Mutating an antibody Fv against a DUF1805 domain-containing protein from Omnitrophica bacterium

Target sequence: MLAVTKKIKTGSQTIEALLFPLQGKNLIVLRGSRGYVMCGYLNTSVARKCNDAAVKITGVATIADALRARVHSLTPAARRLGIKKGDIIKDILALIA

Starting Fv, with each chain numbered sequentially: VH: EVQLQESGPSLVKPSQTLSLTCSVTGDSVTSYYWNWIRKFPGNKLEYMGYISSRGTTLYNPSLKSRISITRDTSKNQYYLQLNSVTTEDTATYYCAREVNGGSLDYWGQGTTLTVSS VL: DVLMTQTPLSLPVSLGDQASISCRSSQSDEESSPFSYLEWYLQKPGQSPKLLIYKDSKRASGVPDRFSGSGSGTDFTLKISRVEAEDLGVYYCFQDDIFQYTFGAGTKLELK

Predicted starting complex, target first:
Amino acid sequence: MLAVTKKIKTGSQTIEALLFPLQGKNLIVLRGSRGYVMCGYLNTSVARKCNDAAVKITGVATIADALRARVHSLTPAARRLGIKKGDIIKDILALIA
Amino acid sequence: EVQLQESGPSLVKPSQTLSLTCSVTGDSVTSYYWNWIRKFPGNKLEYMGYISSRGTTLYNPSLKSRISITRDTSKNQYYLQLNSVTTEDTATYYCAREVNGGSLDYWGQGTTLTVSS
Amino acid sequence: DVLMTQTPLSLPVSLGDQASISCRSSQSDEESSPFSYLEWYLQKPGQSPKLLIYKDSKRASGVPDRFSGSGSGTDFTLKISRVEAEDLGVYYCFQDDIFQYTFGAGTKLELK
Repeated sequence: MLAVTKKIKTGSQTIEALLFPLQGKNLIVLRGSRGYVMCGYLNTSVARKCNDAAVKITGVATIADALRARVHSLTPAARRLGIKKGDIIKDILALIA
Repeated sequence: EVQLQESGPSLVKPSQTLSLTCSVTGDSVTSYYWNWIRKFPGNKLEYMGYISSRGTTLYNPSLKSRISITRDTSKNQYYLQLNSVTTEDTATYYCAREVNGGSLDYWGQGTTLTVSS
Repeated sequence: DVLMTQTPLSLPVSLGDQASISCRSSQSDEESSPFSYLEWYLQKPGQSPKLLIYKDSKRASGVPDRFSGSGSGTDFTLKISRVEAEDLGVYYCFQDDIFQYTFGAGTKLELK
């Protein structure tokens, strides 16, 4: 399967979703203008060093799963947007948009 | 064990406001999503809306001008308010928990509300 | 606005029959987003609805393997390979489109 890109409307703003198949698992990112949600393939320590507002989720196979997942971990910049561990991703899209 | 219990009046007059309470035990209303659904005479179900773990709401567009869902975290309850009711609002009202993935896994018993002059 | 059309609305069966219930979304395939999941619920007489199938095709805990869900996009099917008396009631499909939730009109499974 080729890479999938989709747009998710949240109010007047848009989140860009990427799903890219790797070797049996998918790389998934949901990107807004103020921050992003990333799957377990991406490194939170690297995102923190870049001062990114990054939110990690785990155990997701599809964009639909990612939107319903809980925040596993996040950078200090993401916490300053009002995001916290355990939040459900669809509830925080406006904060990163 | 998670339990949900609806409570409120069984009869409301047209043009009044319907108010129902869902009491939750075995879980917190600050976890998961908390929903209202109603069943009309004739077995039609209608999804009404939710209040999320963060306290944000989603409403069925057909009800958006009349519906309000709120919660009281200290009482572990959430509430349905439906304004300007008509006889078409006569239904059995259910509260339900939504887990991750969108599944309505625990339902209350339902409470029947009649709108009549 | 999304409509979920179930067919048939009434399904008379004999015990042991195979049953098939269809659910179709009024959205086009392009409007059916990769964000949505379809679910199936059964409401037996005098009970609240109970989840049977979630994420289009996954059986909920305790649901017998004679129930199977299939389909994608706008067209979904619930099959019962061998109907038992405990399966009688009203079946509802339910689309979770992340920001819009919709029930089908229901299918009453009943004895001939």

All complex structures were predicted, and every effect on binding was judged by computation rather than measured.

The first mutant changed Y to E at heavy position 32 and E to D at light position 31. It scored above the starting Fv and became the working design. Heavy Y32 had only grazed target R70, whereas the glutamate formed a salt bridge with it. Neither acid at light 31 held a steady contact, so the new charge pair was the likelier explanation, although it was not tested alone.

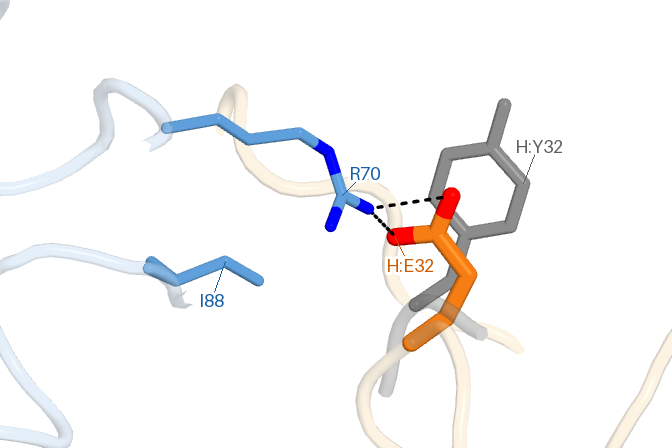
Heavy Y to E at position 32 with target R70 and I88, showing the old side chain in gray, the new one in orange and target residues in blue. In every panel, a dashed line is a polar contact in that particular model; some don't hold up in repeat predictions, and the text doesn't count them.

Changing P to S at light position 34 and K to H at light position 55 was predicted to destabilize the complex, and the pair was dropped. Serine kept little of the proline's packing on target K6. Histidine, shorter than lysine and mostly neutral, lost the salt bridge to target D65. A new salt bridge from light D31 to target K6 apparently did not compensate.

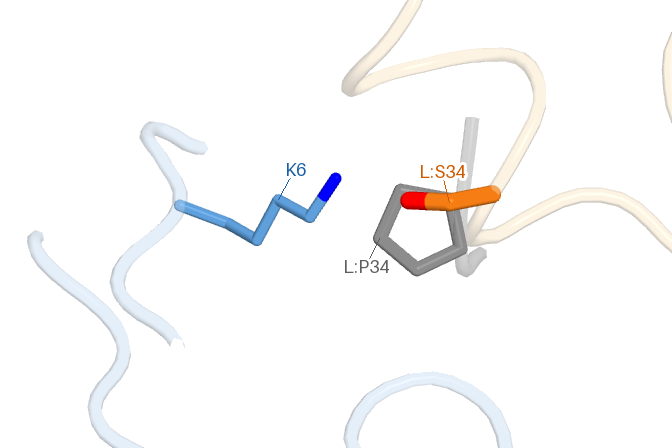
Light P to S at position 34, with target K6.

With N to R at heavy position 100 and D to G at light position 96, the Fv was less likely to bind, by the model, and neither mutation was kept. Heavy N100 had packed on target I88, while arginine brought a positive charge close to target R70. Light G96 retained the backbone hydrogen bond to target R68 but lost the salt bridge. Both changes probably suited this basic patch poorly.

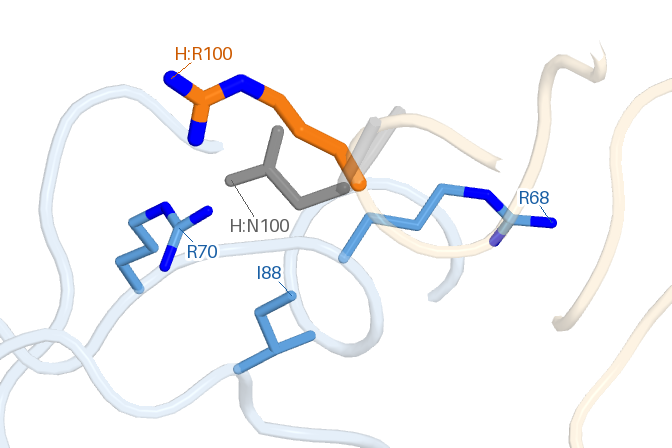
Heavy N to R at position 100, with target R68, R70 and I88.

The next mutant carried T to L at heavy position 56 and F to L at light position 35. It was predicted to stabilize the complex and became the working design. Light L35 reproduced the phenylalanine's packing on target K6, I8, I63 and L67 and its backbone hydrogen bond to R68, so this greasy patch did not seem to need a ring. Heavy L56 gave up a hydrogen bond to target D91. The contacts did not explain the gain.

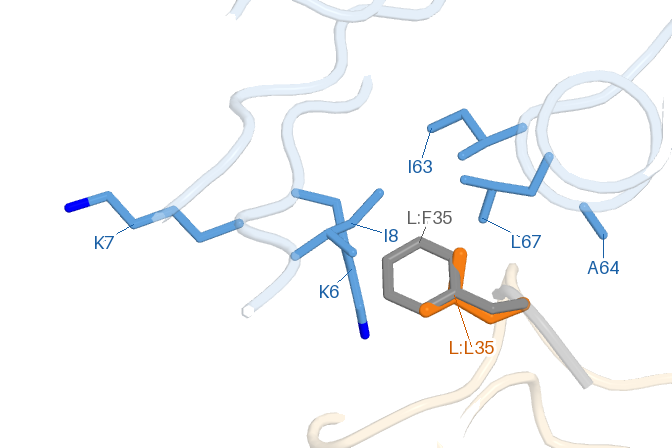
Light F to L at position 35, with target K6, K7, I8, I63, A64 and L67.

E to F at heavy position 32, together with I to Y at light position 98, scored far below the working design and was discarded. Heavy F32 lost the salt bridge to target R70. Light I98 had packed on target L67, R68 and K90, but tyrosine found no steady contact, perhaps because its ring was too large for the site.

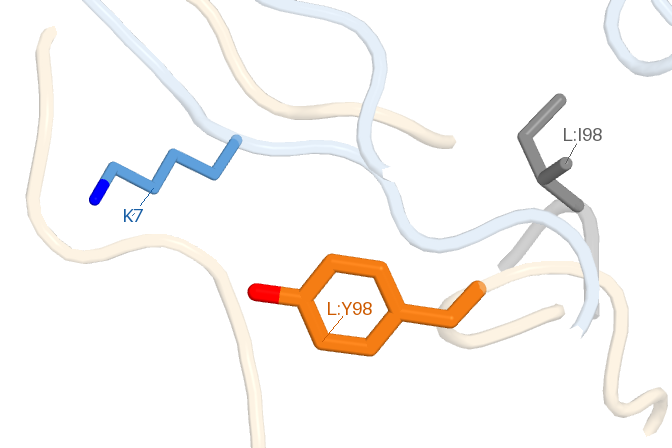
Light I to Y at position 98, with the old binder laid onto the new pose and target K7 drawn.

Replacing L with R at light position 35 and Y with F at light position 101 was predicted to destabilize the complex greatly, so the working design stood. Light R35 kept the backbone hydrogen bond but none of the leucine's packing, as might be expected of a charge on a largely nonpolar patch. Light F101 lacked the hydroxyl that had bonded to target K90. Either loss could have dominated.

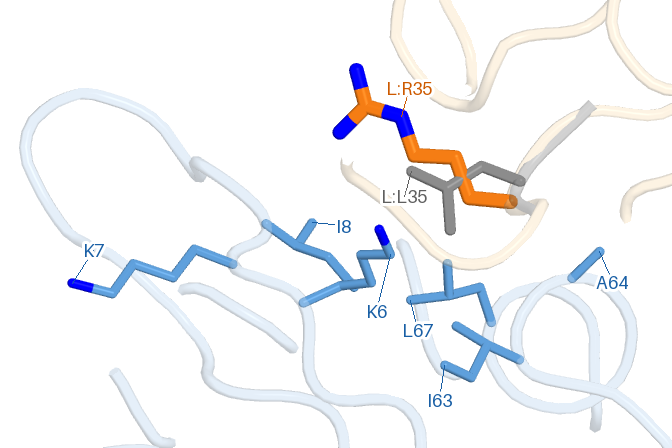
Light L to R at position 35, with target K6, K7, I8, I63, A64 and L67.

A mutant with Y to T at heavy position 33 and D to Y at light position 96 scored below the working design and was set aside. The heavy Y33 ring had lain against target I88, K90 and D91, whereas the small threonine only brushed I88. Light Y96 packed on target R68 but could not pair with its charge. Heavy S52 and R54 also lost hydrogen bonds to target D91.

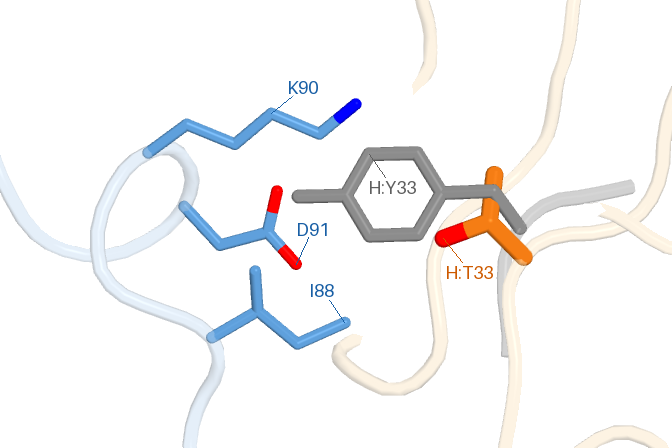
Heavy Y to T at position 33, with target I88, K90 and D91.

R to Q at heavy position 54 and F to G at light position 99 made the Fv far less likely to bind, by the model, and were not kept. Despite lying near the like charge of target K84, heavy R54 had made a salt bridge with D87, hydrogen bonded to the G82 backbone and packed on D91 and I92. Glutamine managed only a hydrogen bond to D87. Light F99 had merely grazed target I8 and K9, so the arginine was probably the greater loss.

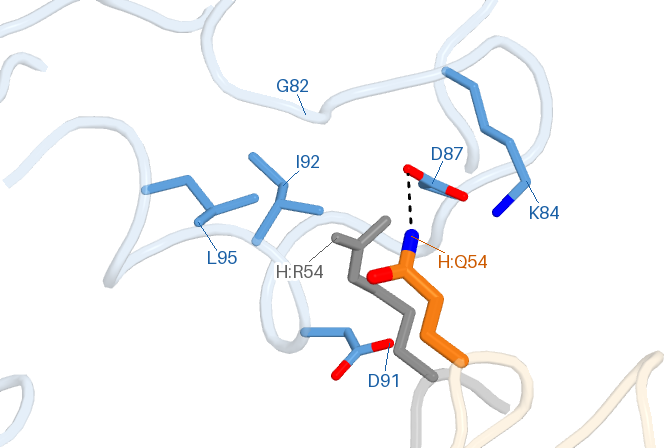
Heavy R to Q at position 54, with target G82, K84, D87, D91, I92 and L95.

Two heavy mutations, S to G at position 52 and G to N at position 101, scored about level with the working design, which was retained. Neither new residue held a steady contact, and the serine's hydrogen bond to target D91 disappeared. Heavy N100 gained packing on target I88 and a hydrogen bond to the R68 backbone, which may have balanced the loss.

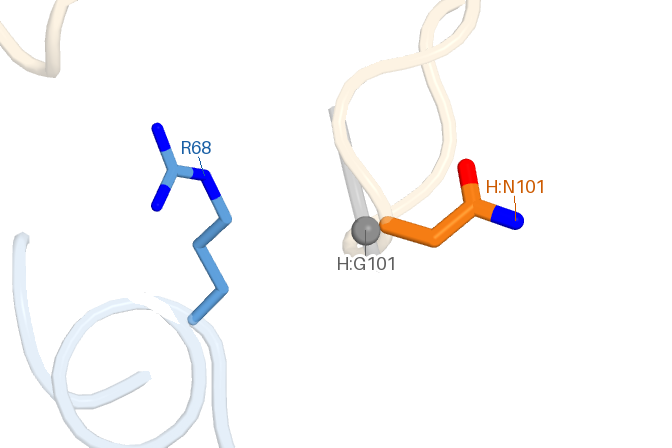
Heavy G to N at position 101, with target R68.

E to W at heavy position 32 with S to D at light position 32 left predicted stability essentially unchanged, and neither was adopted. Tryptophan packed on target R70 in place of the salt bridge, suggesting that a broad ring could stand in for the acid. Light 32 had no steady contact before or after, while light I98 and F99 made new contacts with target K90.

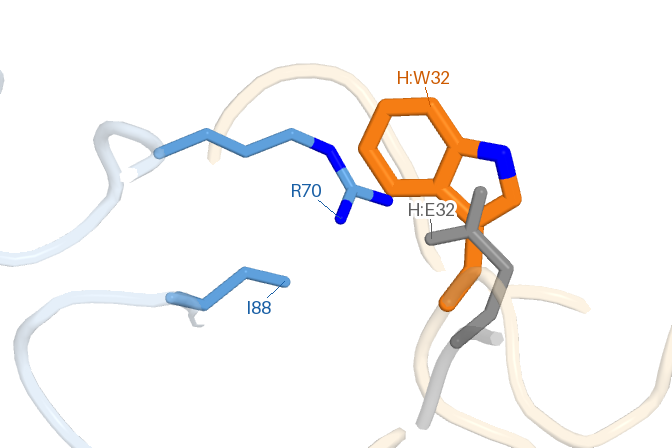
Heavy E to W at position 32, with target R70 and I88.

After Y to W at heavy position 33 and D to T at light position 31, the Fv was about as likely to bind, by the model, and the working design stayed. Tryptophan covered target I88, K90 and D91 as tyrosine had, so either large ring appeared to fit. Light T31 added a hydrogen bond to target K6, while heavy R54 lost its backbone bond to target D91.

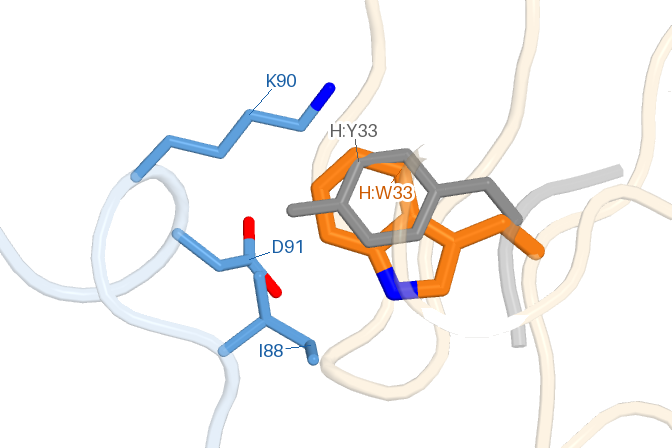
Heavy Y to W at position 33, with target I88, K90 and D91.

The heavy mutations N to S at position 100 and G to I at position 102 were predicted to stabilize the complex, and both entered the working design. Heavy N100 had been only loosely in touch with target R68, R70 and I88. The smaller serine hydrogen bonded to the R68 backbone and packed on I88, and light I98 gained a backbone bond to target K90. Heavy I102, like the glycine, had no steady contact, though it may have helped shape the loop.

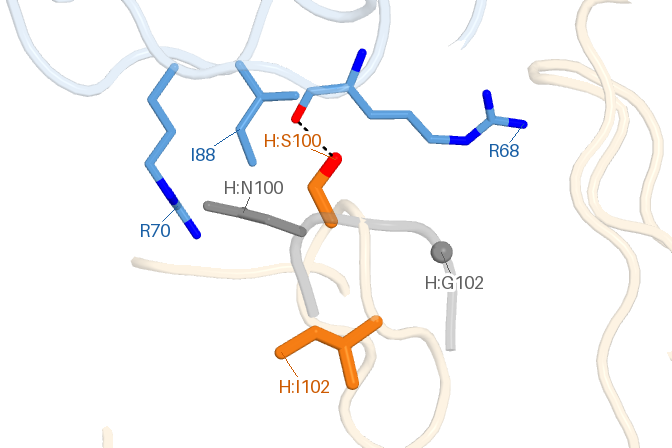
Heavy N to S at position 100 and G to I at position 102, with target R68, R70 and I88.

D to L at light position 97 and I to L at light position 98 scored far below the working design and were rejected. Light D97 had barely reached target R68, but light I98 had packed on L67, R68 and K90. Neither leucine made steady contact, and heavy S100 lost its hold on target R68 and I88. Isoleucine's branching near the backbone may have mattered, though removing the neighboring acid could also have disturbed the loop.

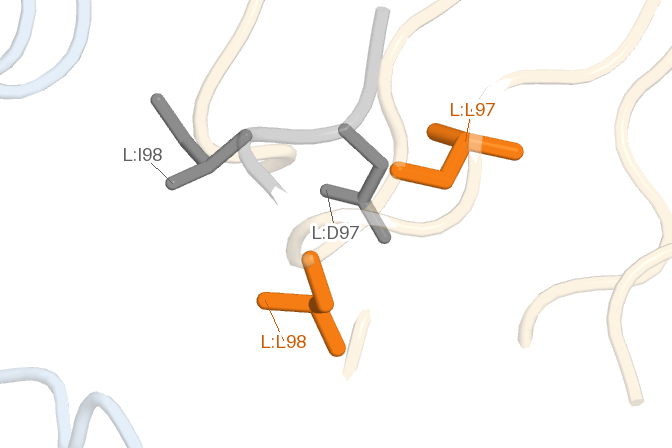
Light I to L at position 98 and D to L at position 97, with the old binder laid onto the new pose and no target residue close enough to draw.

Combining Y to F at heavy position 50 with S to R at light position 33 was predicted to destabilize the complex sharply, and the mutant was dropped. Heavy 50 lost a marginal contact with target K90, and light 33 lost its backbone hydrogen bond to target K6. A long cation may have been unwelcome near that lysine, but the few lost contacts did not fully explain so large a drop.

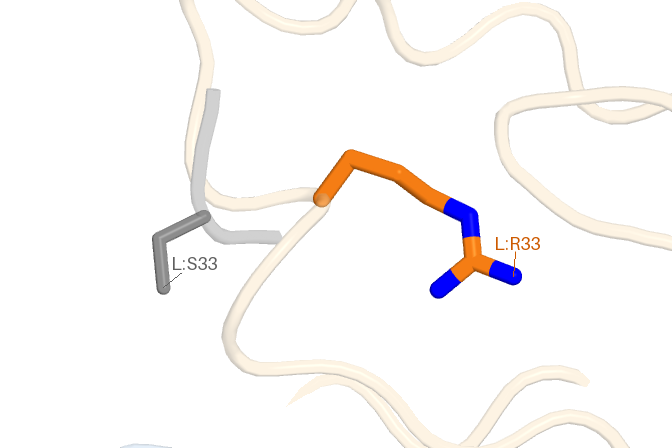
Light S to R at position 33, with the old binder laid onto the new pose and no target residue close enough to draw.

Y to N at heavy position 33 and Y to T at heavy position 50 left the Fv much less likely to bind, by the model, so both tyrosines stayed. Heavy N33 preserved a hydrogen bond to target D91 but lost the ring's packing, and heavy T50 no longer reached target K90. Heavy S52, R54 and L56 all lost contacts with D91, suggesting that the rings had helped seat this side of the interface.

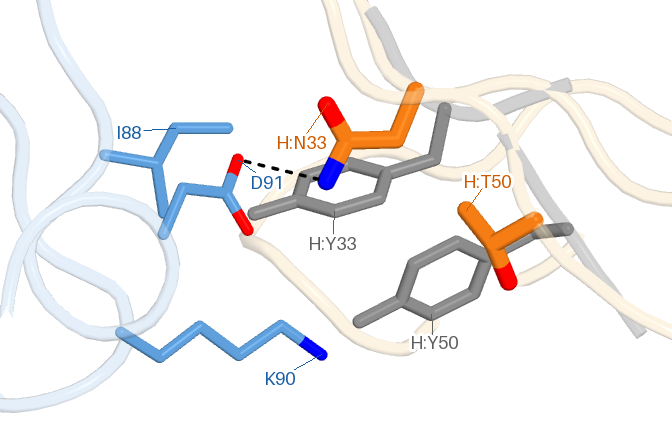
Heavy Y to N at position 33 and Y to T at position 50, with target I88, K90 and D91.

A mutant with L to H at heavy position 56 and D to K at light position 96 scored below the working design and was not kept. Leucine had packed on target D91, and histidine added hydrogen bonding to that packing. Light K96, however, replaced the acid paired with target R68 by a like charge. That reversal probably outweighed any benefit, since glycine and tyrosine there had also accompanied lower scores.

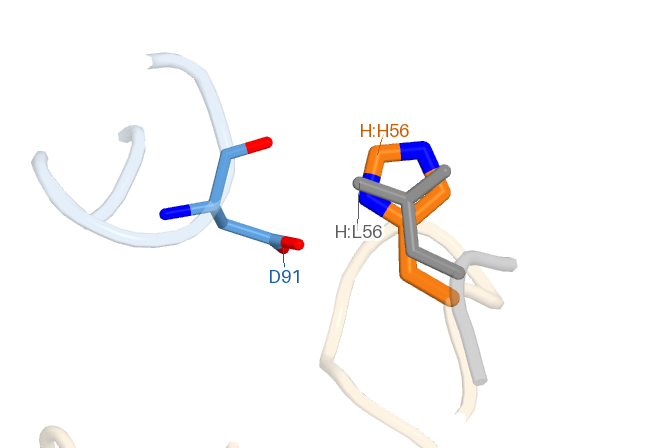
Heavy L to H at position 56, with target D91.

The best design was the last working design, carrying heavy E32, L56, S100 and I102 and light D31 and L35. It scored far above the start, and its interface was predicted with confidence.

Final sequence: VH: EVQLQESGPSLVKPSQTLSLTCSVTGDSVTSEYWNWIRKFPGNKLEYMGYISSRGLTLYNPSLKSRISITRDTSKNQYYLQLNSVTTEDTATYYCAREVSGISLDYWGQGTTLTVSS VL: DVLMTQTPLSLPVSLGDQASISCRSSQSDEDSSPLSYLEWYLQKPGQSPKLLIYKDSKRASGVPDRFSGSGSGTDFTLKISRVEAEDLGVYYCFQDDIFQYTFGAGTKLELK

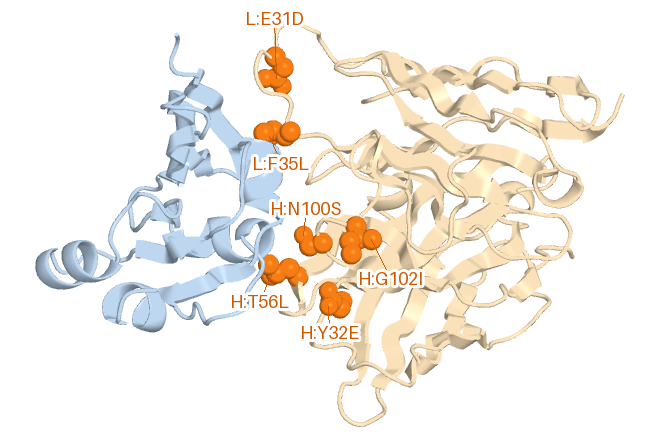
The whole final complex, with the target in pale blue, the binder in pale orange and side chains that differ from the start as orange spheres.

Although every mutation was tested in a pair, the predictions favored a consistent chemistry. Charged partners suited the target's exposed charges: light D96 for target R68, light K55 for target D65 and heavy R54 for target D87. Target R70 accepted either glutamate or tryptophan at heavy 32, and a small polar serine at heavy 100 fitted beside target R68 and I88.

The favored packing came from a large aromatic at heavy 33 over target I88, K90 and D91, a hydrophobe such as leucine at light 35 against target K6, I63 and L67, and isoleucine at light 98 against target L67, R68 and K90, with the light Y101 hydroxyl also bonding to K90. The predictions argued against adding positive charge near target K6, R68 or R70, shrinking heavy 33, or replacing light I98 or heavy Y50, and extra hydrogen bonds did not reliably make up for lost packing or salt bridges.